The starting design is a 71-residue minibinder that lays two helices against its target, a tetratricopeptide repeat protein from Pseudomonadota.

Target sequence: MRRESIASLLATALFLSACAQMPAEPAPPVGLTDIAERPAEKALLSGIRAYDDGHYPDAEKQLKSALKLNLSSPKDRASANKYLAFIYCTSNRHSECEASFRAAMQADPAFALTKSEAGHPLWGPVYKRVHP

Starting design: MLEGVDFDALNDDELYDLLNKTRAEMTKQGEEYVKKNGLSEKERVDVLAKVHHAMFKLARFFEDIIAKQHQ

In silico complex, binder last:
Amino acid sequence: MRRESIASLLATALFLSACAQMPAEPAPPVGLTDIAERPAEKALLSGIRAYDDGHYPDAEKQLKSALKLNLSSPKDRASANKYLAFIYCTSNRHSECEASFRAAMQADPAFALTKSEAGHPLWGPVYKRVHP
Amino acid sequence: MLEGVDFDALNDDELYDLLNKTRAEMTKQGEEYVKKNGLSEKERVDVLAKVHHAMFKLARFFEDIIAKQHQ
């Protein structure tokens, strides 16, 4: 059962008896339900979007945040590390790029770049060194 | 570089070959731009990062074409 549903139903029941004419239900405190449910996945998606838009500092921050918030899916962890490697390799941060590709493979044993990704002139050679 | 190309007429090997040749030409043009304009090393890194990001988007475009051919 979803935790936000249970908490929302209890809060709603209490206030309905007192404030039938209230124009807006006050939001529950910004807190436990929002943070507990999807914050890592939200940061991942924001990071990928920022990368796609060419906003590299924002992308790096969001991708690191996603990993710090403990993405549960091996594929999602590998994806976050893949995009970090792309950022690092194209900003002349080669040791961090290599470490991120290794982290992607550690997170998901099935991790591999597509053929067209692996052909990229900057990160392709780094990737090939760690994923022969 | 890609103006006038009929992507639907190319098989997978031809598409990958075209992608690789295009990325090589983009690299060459980016390096020539840096040299021609006398850019500093910091400016060079920034310009080439943008060029290489465009290569990333180009590769996704080519992958979409290849995927549609196998539907």

The binder's first helix runs along the target from Lys115 to Pro121, touching it with Tyr16, Leu19 and Arg23. The second helix spans a wider area, with His52, His53 and Phe56 in the middle, and reaches the target around Tyr51, Asp52, Thr90, Ser116 and His120. All structures and effects on binding here come from a structure prediction model, so they are informed guesses rather than measurements.

## Design 1: R23E

Problem: Arg23, in the binder's first helix, hydrogen-bonds to the backbone of target Ser116 and rests against Gly119 and Pro121. Might R23E be expected to bind more poorly?

Solution: Yes, far poorer binding is expected, and the starting design stays. The model cannot place the variant with confidence. Glutamate is shorter and cannot donate a hydrogen bond to a backbone carbonyl, which probably costs the helix an anchor.

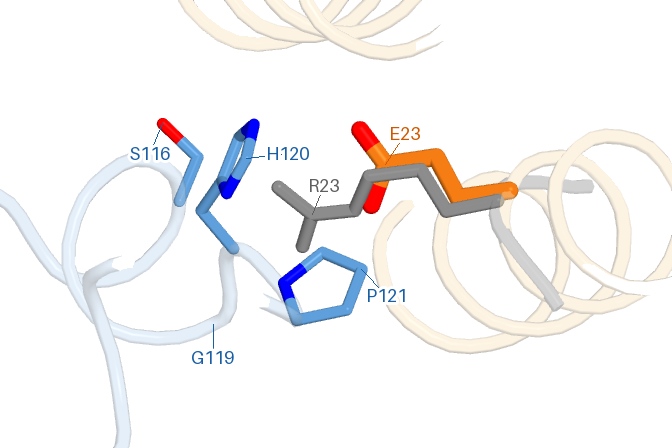
R23E laid onto the earlier pose, with the old side chain in gray, the new one in orange, and target Ser116, Gly119, His120 and Pro121 in blue. Only one of the repeated predictions is pictured each time, with dashes for its possible hydrogen bonds; the text counts only contacts that most of the models share.

## Design 2: H52L and A59Y

Problem: In the binder's second helix, His52 touches target Thr90, His120 and Leu122, with a backbone hydrogen bond to His120. Binder Ala59 sits against target Ser116. Is H52L with A59Y likely to strengthen binding?

Solution: No, it probably weakens it greatly, and neither mutation is kept. No reliable pose emerges. Leucine may lack needed polarity, or tyrosine may crowd target Ser116, but the two effects cannot be separated.

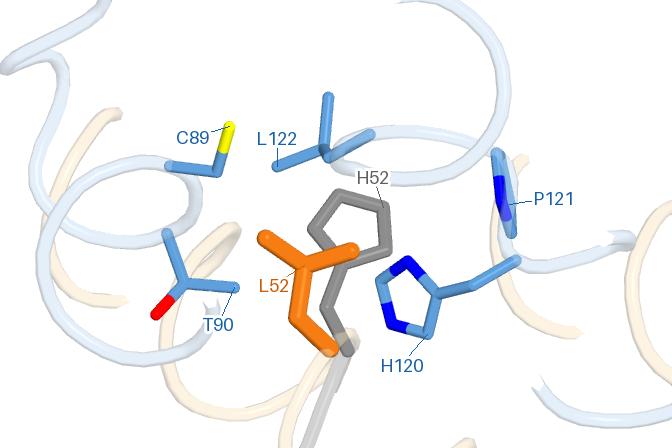
H52L laid onto the earlier pose, near target Thr90, His120 and Leu122.

## Design 3: E63T

Problem: Glu63, late in the binder's second helix, lies against target Thr114 and Ser116 and hydrogen-bonds to both. Is E63T worth pursuing for binding?

Solution: No, it is predicted to bind far worse and is dropped. The binder's placement becomes uncertain. Short, neutral and branched, threonine is probably a poor substitute for a carboxylate that accepts hydrogen bonds, and it suits a helix less well.

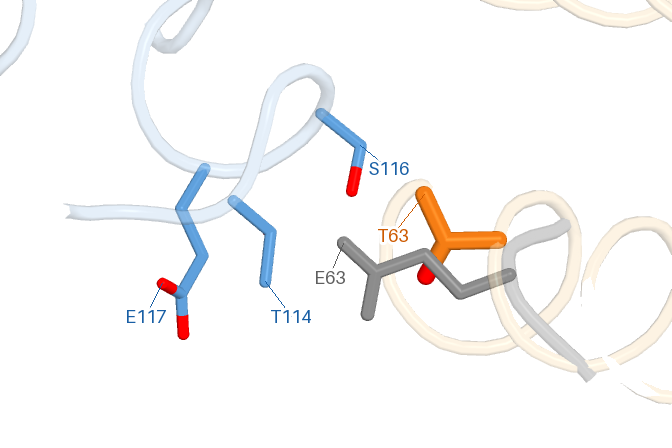
E63T laid onto the earlier pose, beside target Thr114, Ser116 and Glu117.

## Design 4: T27V

Problem: Thr27, in the binder's first helix, only grazes target Pro121. Is T27V tolerated without loss of affinity?

Solution: Yes, and predicted affinity even improves greatly, making this the best design so far. Val27 nestles against target Pro121 and Leu122. Valine keeps threonine's shape but trades a hydroxyl for a methyl, which likely suits this nonpolar patch.

The pose also shifts. Binder Ala49 and His52 reach target Tyr56, and His52 hydrogen-bonds to target Tyr51 while leaving Leu122. Target Asp52 loses its contact with binder His53 and its salt bridge with binder Arg60.

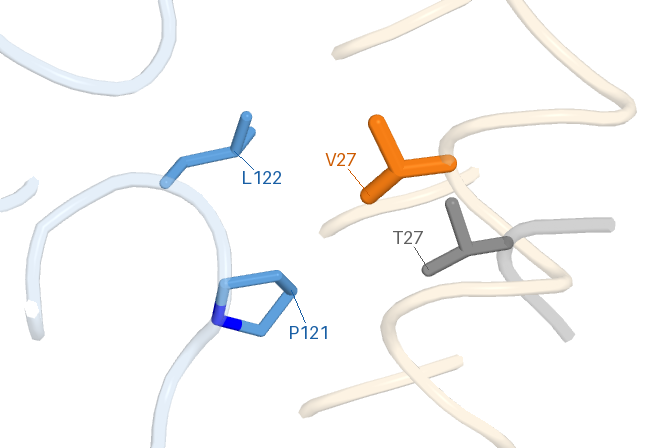
T27V beside target Pro121 and Leu122.

## Design 5: E63D

Problem: With Val27 in place, binder Glu63 touches target Ser116 and hydrogen-bonds to it. Might E63D be expected to bind more poorly?

Solution: No, it should bind better, and E63D joins T27V in the best design so far. Asp63 keeps the hydrogen bond. As the pose adjusts, binder His53 gains a backbone hydrogen bond to target Tyr56, and binder Met55 leaves target Pro121. Unlike threonine, aspartate preserves the carboxylate, and its shorter chain may hold that group more steadily than glutamate does.

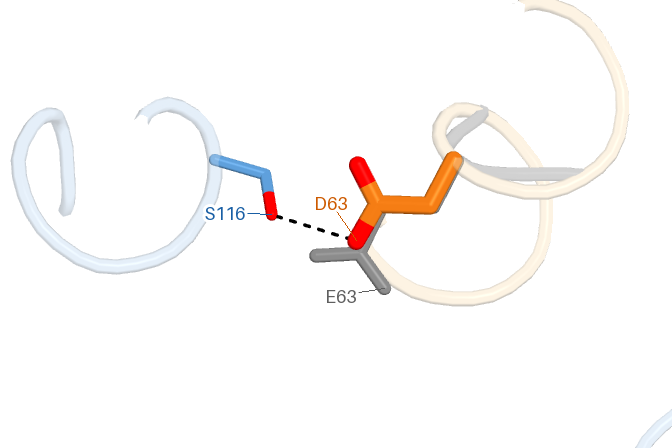
E63D at target Ser116, with the old binder laid onto the new pose.

## Design 6: N20D and H53F

Problem: Binder Asn20, in the first helix, rests on target Gly119. Binder His53, in the second, touches target Asp53 and Gly54, hydrogen-bonds to the backbone of Asp52, and makes a backbone hydrogen bond to Tyr56. Is N20D with H53F likely to strengthen binding?

Solution: No, much weaker binding is predicted, so both are set aside. Asp20 hardly reaches target Gly119, and Phe53 keeps the packing but loses histidine's hydrogen bonds. Binder Val27 and Met55 pick up target Pro121, and binder His52 bonds to target His120, apparently without compensating. Either mutation could be responsible.

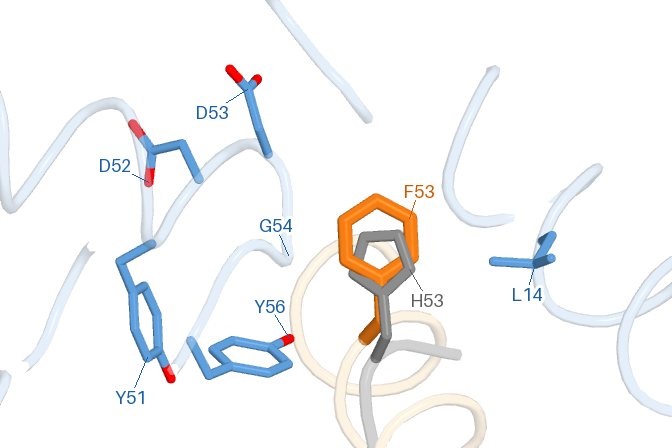
H53F among target Tyr51, Asp52, Asp53, Gly54 and Tyr56.

## Design 7: N20D

Problem: Here only binder Asn20, the neighbor of target Gly119, changes. Is N20D alone worth pursuing for binding?

Solution: No, it is predicted to bind worse and is not kept. Asp20 has no lasting contact, and the pose shifts. Binder Arg23 slides from target His120 and Pro121 to Gly119, binder Tyr16 leaves target Ser116, and binder His52 meets target His120. A negative charge may sit less comfortably by the target's backbone than a neutral amide. The milder loss suggests that H53F added to the pair's penalty.

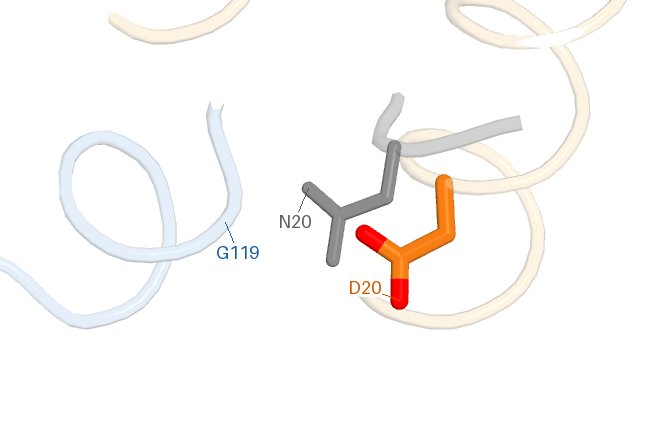
N20D beside target Gly119.

## Design 8: R60M

Problem: In the best design so far, Arg60 on the binder's second helix again forms a salt bridge with target Asp52. Is R60M tolerated without loss of affinity?

Solution: No, predicted affinity falls sharply, and Arg60 stays. Met60 finds no stable partner, and the binder moves. The lost charge pairing may matter in this design, but so may the shifted pose or a greasy side chain at a polar site.

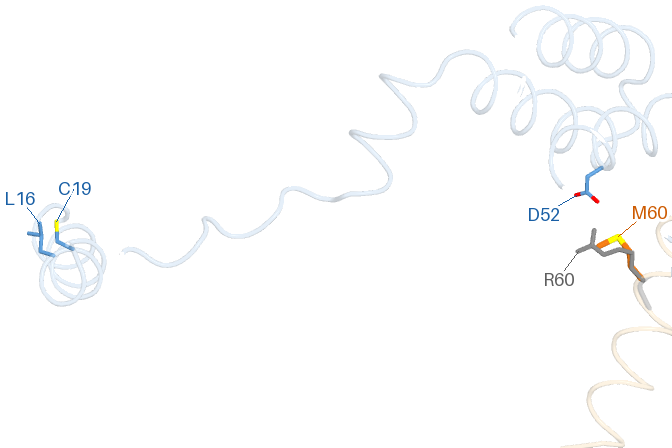
R60M with target Asp52, Leu16 and Cys19.

## Design 9: R23M and A54G

Problem: Binder Arg23 bonds to the backbone of target Ser116 and lies along His120 and Pro121. Binder Ala54, in the second helix, just brushes target Leu10. Might R23M with A54G be expected to bind more poorly?

Solution: Yes, much poorer binding is expected, and neither is carried forward. Met23 touches target Gly119 and His120 without the hydrogen bond, while Gly54 holds no contact. The pose shifts, adding some second-helix packing but separating binder Asn20, Val27 and His53 from target Gly119, Leu122 and Tyr56, respectively. Losing arginine's hydrogen bond is a plausible cause, though glycine may also loosen its helix.

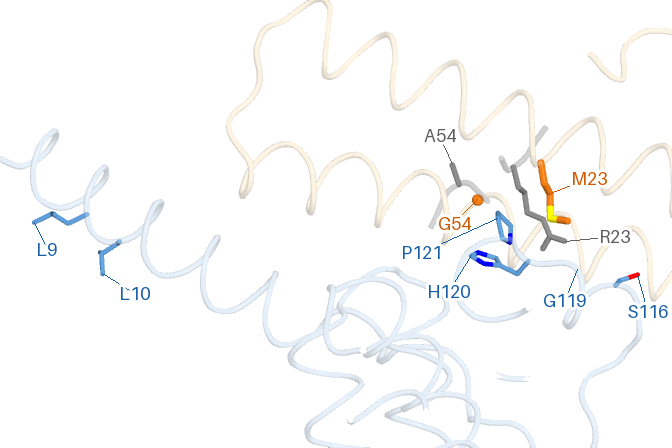
R23M and A54G with target Leu10, Ser116, Gly119, His120 and Pro121.

## Design 10: Y16F

Problem: Tyr16, in the binder's first helix, leans on target Lys115 and Ser116. Is Y16F likely to strengthen binding?

Solution: No, it probably weakens it, so tyrosine stays. Phe16 touches the same residues, and a shift in pose brings binder Met55 onto target Pro121. The contacts don't explain the loss, although tyrosine's hydroxyl may suit these polar surroundings.

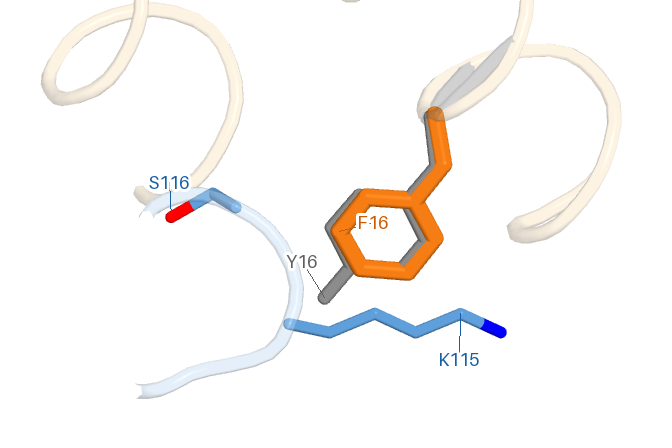
Y16F at target Lys115 and Ser116, with the old binder laid onto the new pose.

## Design 11: R23S and L58F

Problem: Binder Arg23 engages the target's Ser116 backbone, His120 and Pro121, while Leu58 in the binder's second helix skims target Leu16. Is R23S with L58F worth pursuing for binding?

Solution: No, modelled binding is far worse, and the pair is dropped. The prediction settles on no trustworthy arrangement. Serine is probably too short to do arginine's job, which fits the other replacements at position 23, but the bulkier Phe58 could contribute.

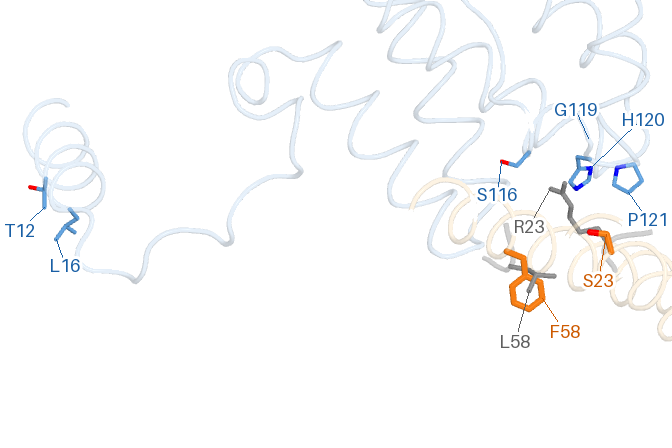
R23S and L58F with target Leu16, Ser116, His120 and Pro121.

## Design 12: H52N and F61M

Problem: Binder His52 now sits against target Thr90 and hydrogen-bonds to its backbone. Farther along the same helix, Phe61 touches target Leu16. Is H52N with F61M tolerated without loss of affinity?

Solution: Yes, and computed affinity even rises greatly. Both mutations join T27V and E63D in the best design so far. Asn52 hydrogen-bonds to target Tyr51, Tyr56 and His120 while still touching Thr90, and Met61 makes no consistent contact. In the shifted pose, binder Val27 meets target Pro121, binder Val45 meets target Ser91, and binder Glu41 hydrogen-bonds to target Asn92.

Asparagine's compact amide can both donate and accept hydrogen bonds, which plausibly suits this polar cluster. The mutations arrive together, however, so neither can take sole credit.

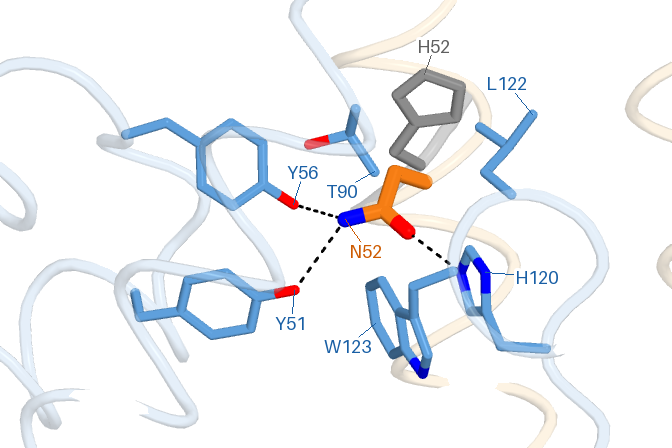
H52N among target Tyr51, Tyr56, Thr90 and His120.

## Design 13: D13Q

Problem: Asp13, early in the binder's first helix, forms a salt bridge with target Lys115. Might D13Q be expected to bind more poorly?

Solution: No, predicted binding is similar, and Asp13 stays. Gln13 hydrogen-bonds to the same lysine, so a neutral polar partner seems to serve about as well as a charged one.

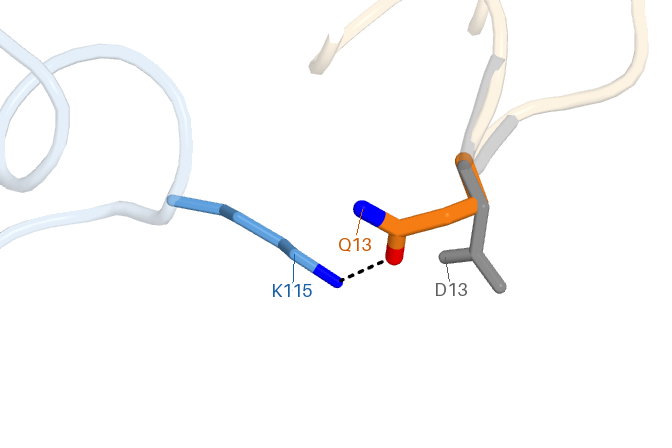
D13Q beside target Lys115.

## Design 14: R44H

Problem: Arg44, early in the binder's second helix, makes only glancing contact with target Asn92. Is R44H likely to strengthen binding?

Solution: No, it is probably neutral and is not adopted. His44 is just as loosely engaged, though binder Leu48 gains contact with target Thr90. The position likely lies too near the rim of the interface to matter much.

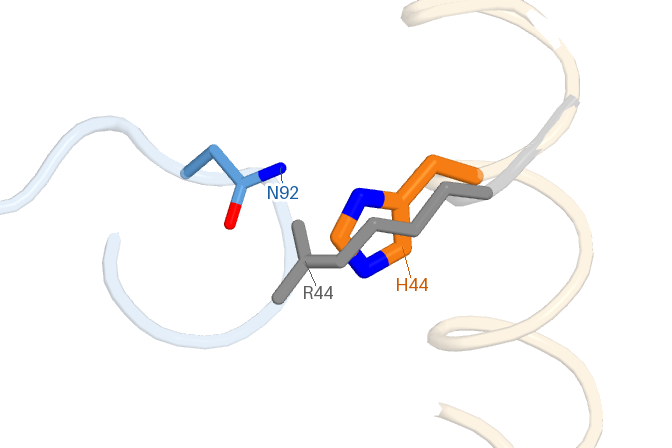
R44H near target Asn92.

## Design 15: E41N

Problem: Glu41, near the start of the binder's second helix, hydrogen-bonds to target Asn92. Is E41N worth pursuing?

Solution: Not for binding, which is predicted to be about the same, so Glu41 remains. Asn41 has no regular partner on the target. A hydrogen bond at the edge may be worth little because water can readily replace it.

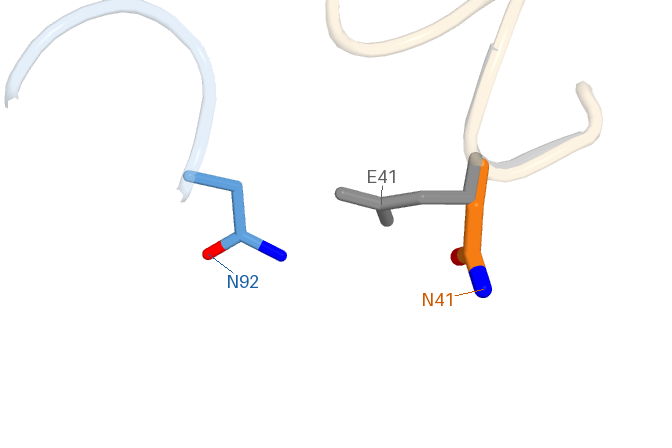
E41N near target Asn92.

## Design 16: H53F

Problem: Binder His53 lies over target Asp53 and Gly54 and makes a backbone hydrogen bond to Tyr56. Is H53F alone tolerated without loss of affinity?

Solution: Yes, expected affinity is about unchanged, and the best design so far keeps His53. Phe53 preserves both the packing and the backbone bond, so either ring seems to serve. In Design 6, the swap also removed a hydrogen bond to the backbone of target Asp52. His53 no longer makes that bond, which may be why the swap costs nothing here.

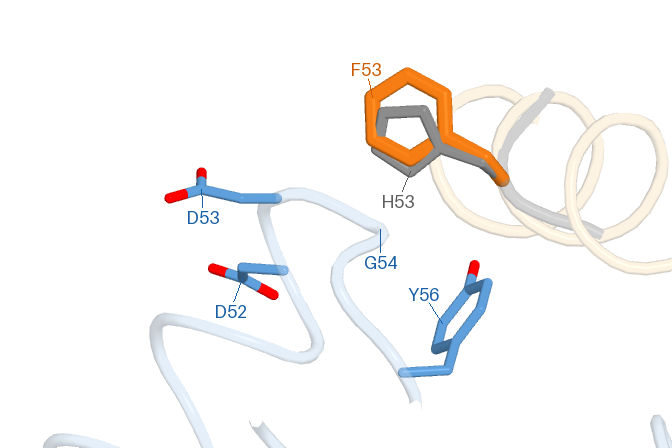
H53F against target Asp52, Asp53, Gly54 and Tyr56.

## Design 17: R44V

Problem: Binder Arg44 still only just reaches target Asn92. Might R44V be expected to bind more poorly?

Solution: No, similar binding is expected, and Arg44 is retained. Val44 also grazes target Asn92, while binder Glu41 loses its bond to that residue and binder Leu48 meets target Thr90. This again suggests a forgiving edge.

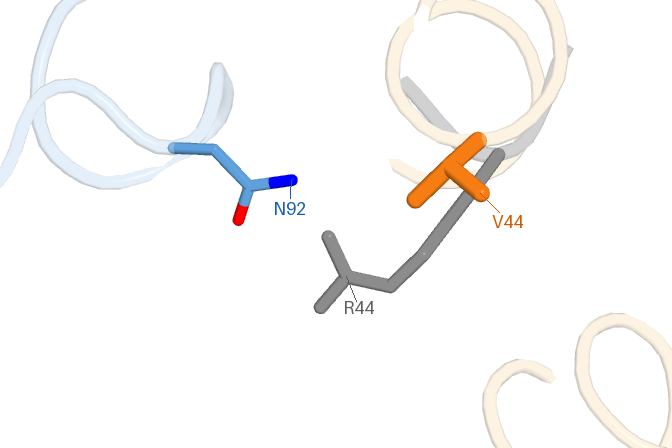
R44V near target Asn92.

## Design 18: R60N

Problem: Binder Arg60 pairs with target Asp52 in a salt bridge. Is R60N likely to strengthen binding?

Solution: No, it is probably neutral, and Arg60 stays. Asn60 keeps no hold on the target, so the salt bridge appears dispensable here. Polar asparagine may suit the site better than methionine did, or the interface may rely less on this position after H52N and F61M. The two replacements are made in different designs, which leaves the question open.

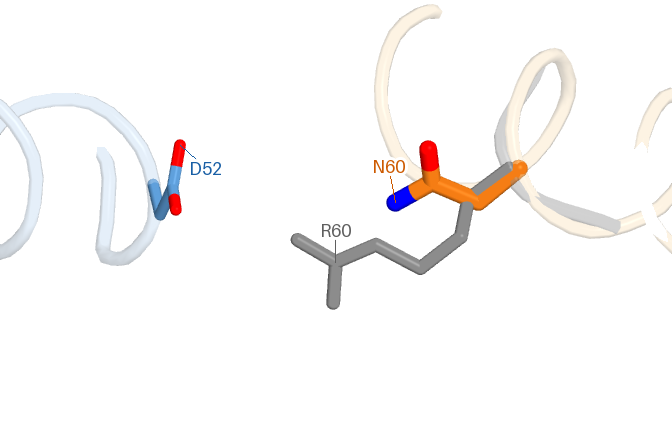
R60N beside target Asp52.

## Design 19: N52V

Problem: Binder Asn52 hydrogen-bonds to target Tyr51, Tyr56 and His120 and touches Thr90. Is N52V worth pursuing for binding?

Solution: No, it is predicted to bind far worse, and Asn52 stays. Val52 sits against target Tyr56 and Thr90 without the hydrogen bonds, and binder Met55 loses contact with target His120. Valine is close to asparagine in size, so the amide's polarity is probably what counts.

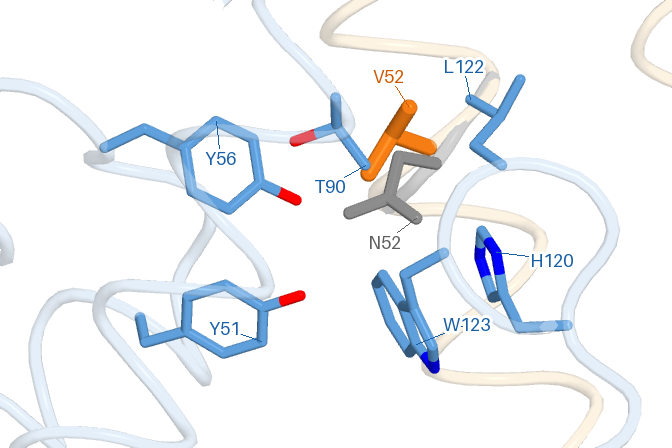
N52V among target Tyr51, Tyr56, Thr90 and His120.

## What the target wants

The best design overall carries T27V, H52N, F61M and E63D. Its interface is modelled with confidence, and it is predicted to bind far better than the start.

Final design: MLEGVDFDALNDDELYDLLNKTRAEMVKQGEEYVKKNGLSEKERVDVLAKVNHAMFKLARMFDDIIAKQHQ

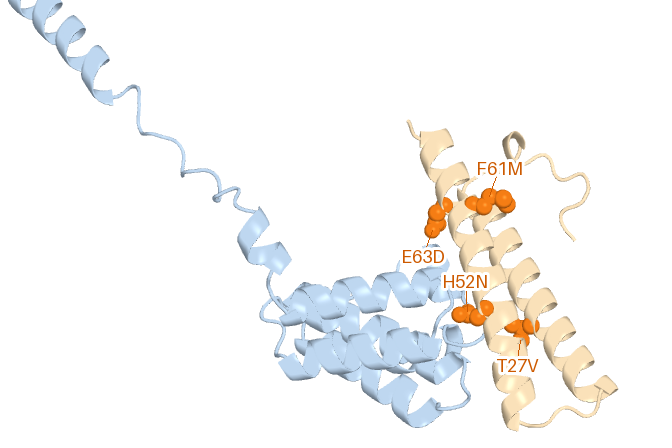
The whole final complex, with the target in pale blue, the binder in pale orange, and side chains that differ from the start as orange spheres.

On the binder's first helix, the predictions favor arginine at position 23, a long hydrogen-bond donor that reaches the backbone of target Ser116. They also favor a small hydrophobe, valine, at 27 against target Pro121 and Leu122. Tyrosine is preferred to phenylalanine at 16, and neutral asparagine to aspartate at 20.

On the second helix, they favor a compact amide at 52 to link target Tyr51, Tyr56 and His120, and a carboxylate at 63, preferably aspartate, facing target Ser116. Met61 is never tested alone, so its contribution is unknown. In the final design, binder positions 13, 41, 44, 53 and 60 each tolerate the single replacements tried, although methionine at 60 fares badly in an earlier design.

The main things to avoid, by these predictions, are replacing binder Arg23, putting a hydrophobe at 52 and removing the carboxylate at 63. The target appears to reward nonpolar packing on its proline and leucine patch, with well-placed hydrogen bonds around it.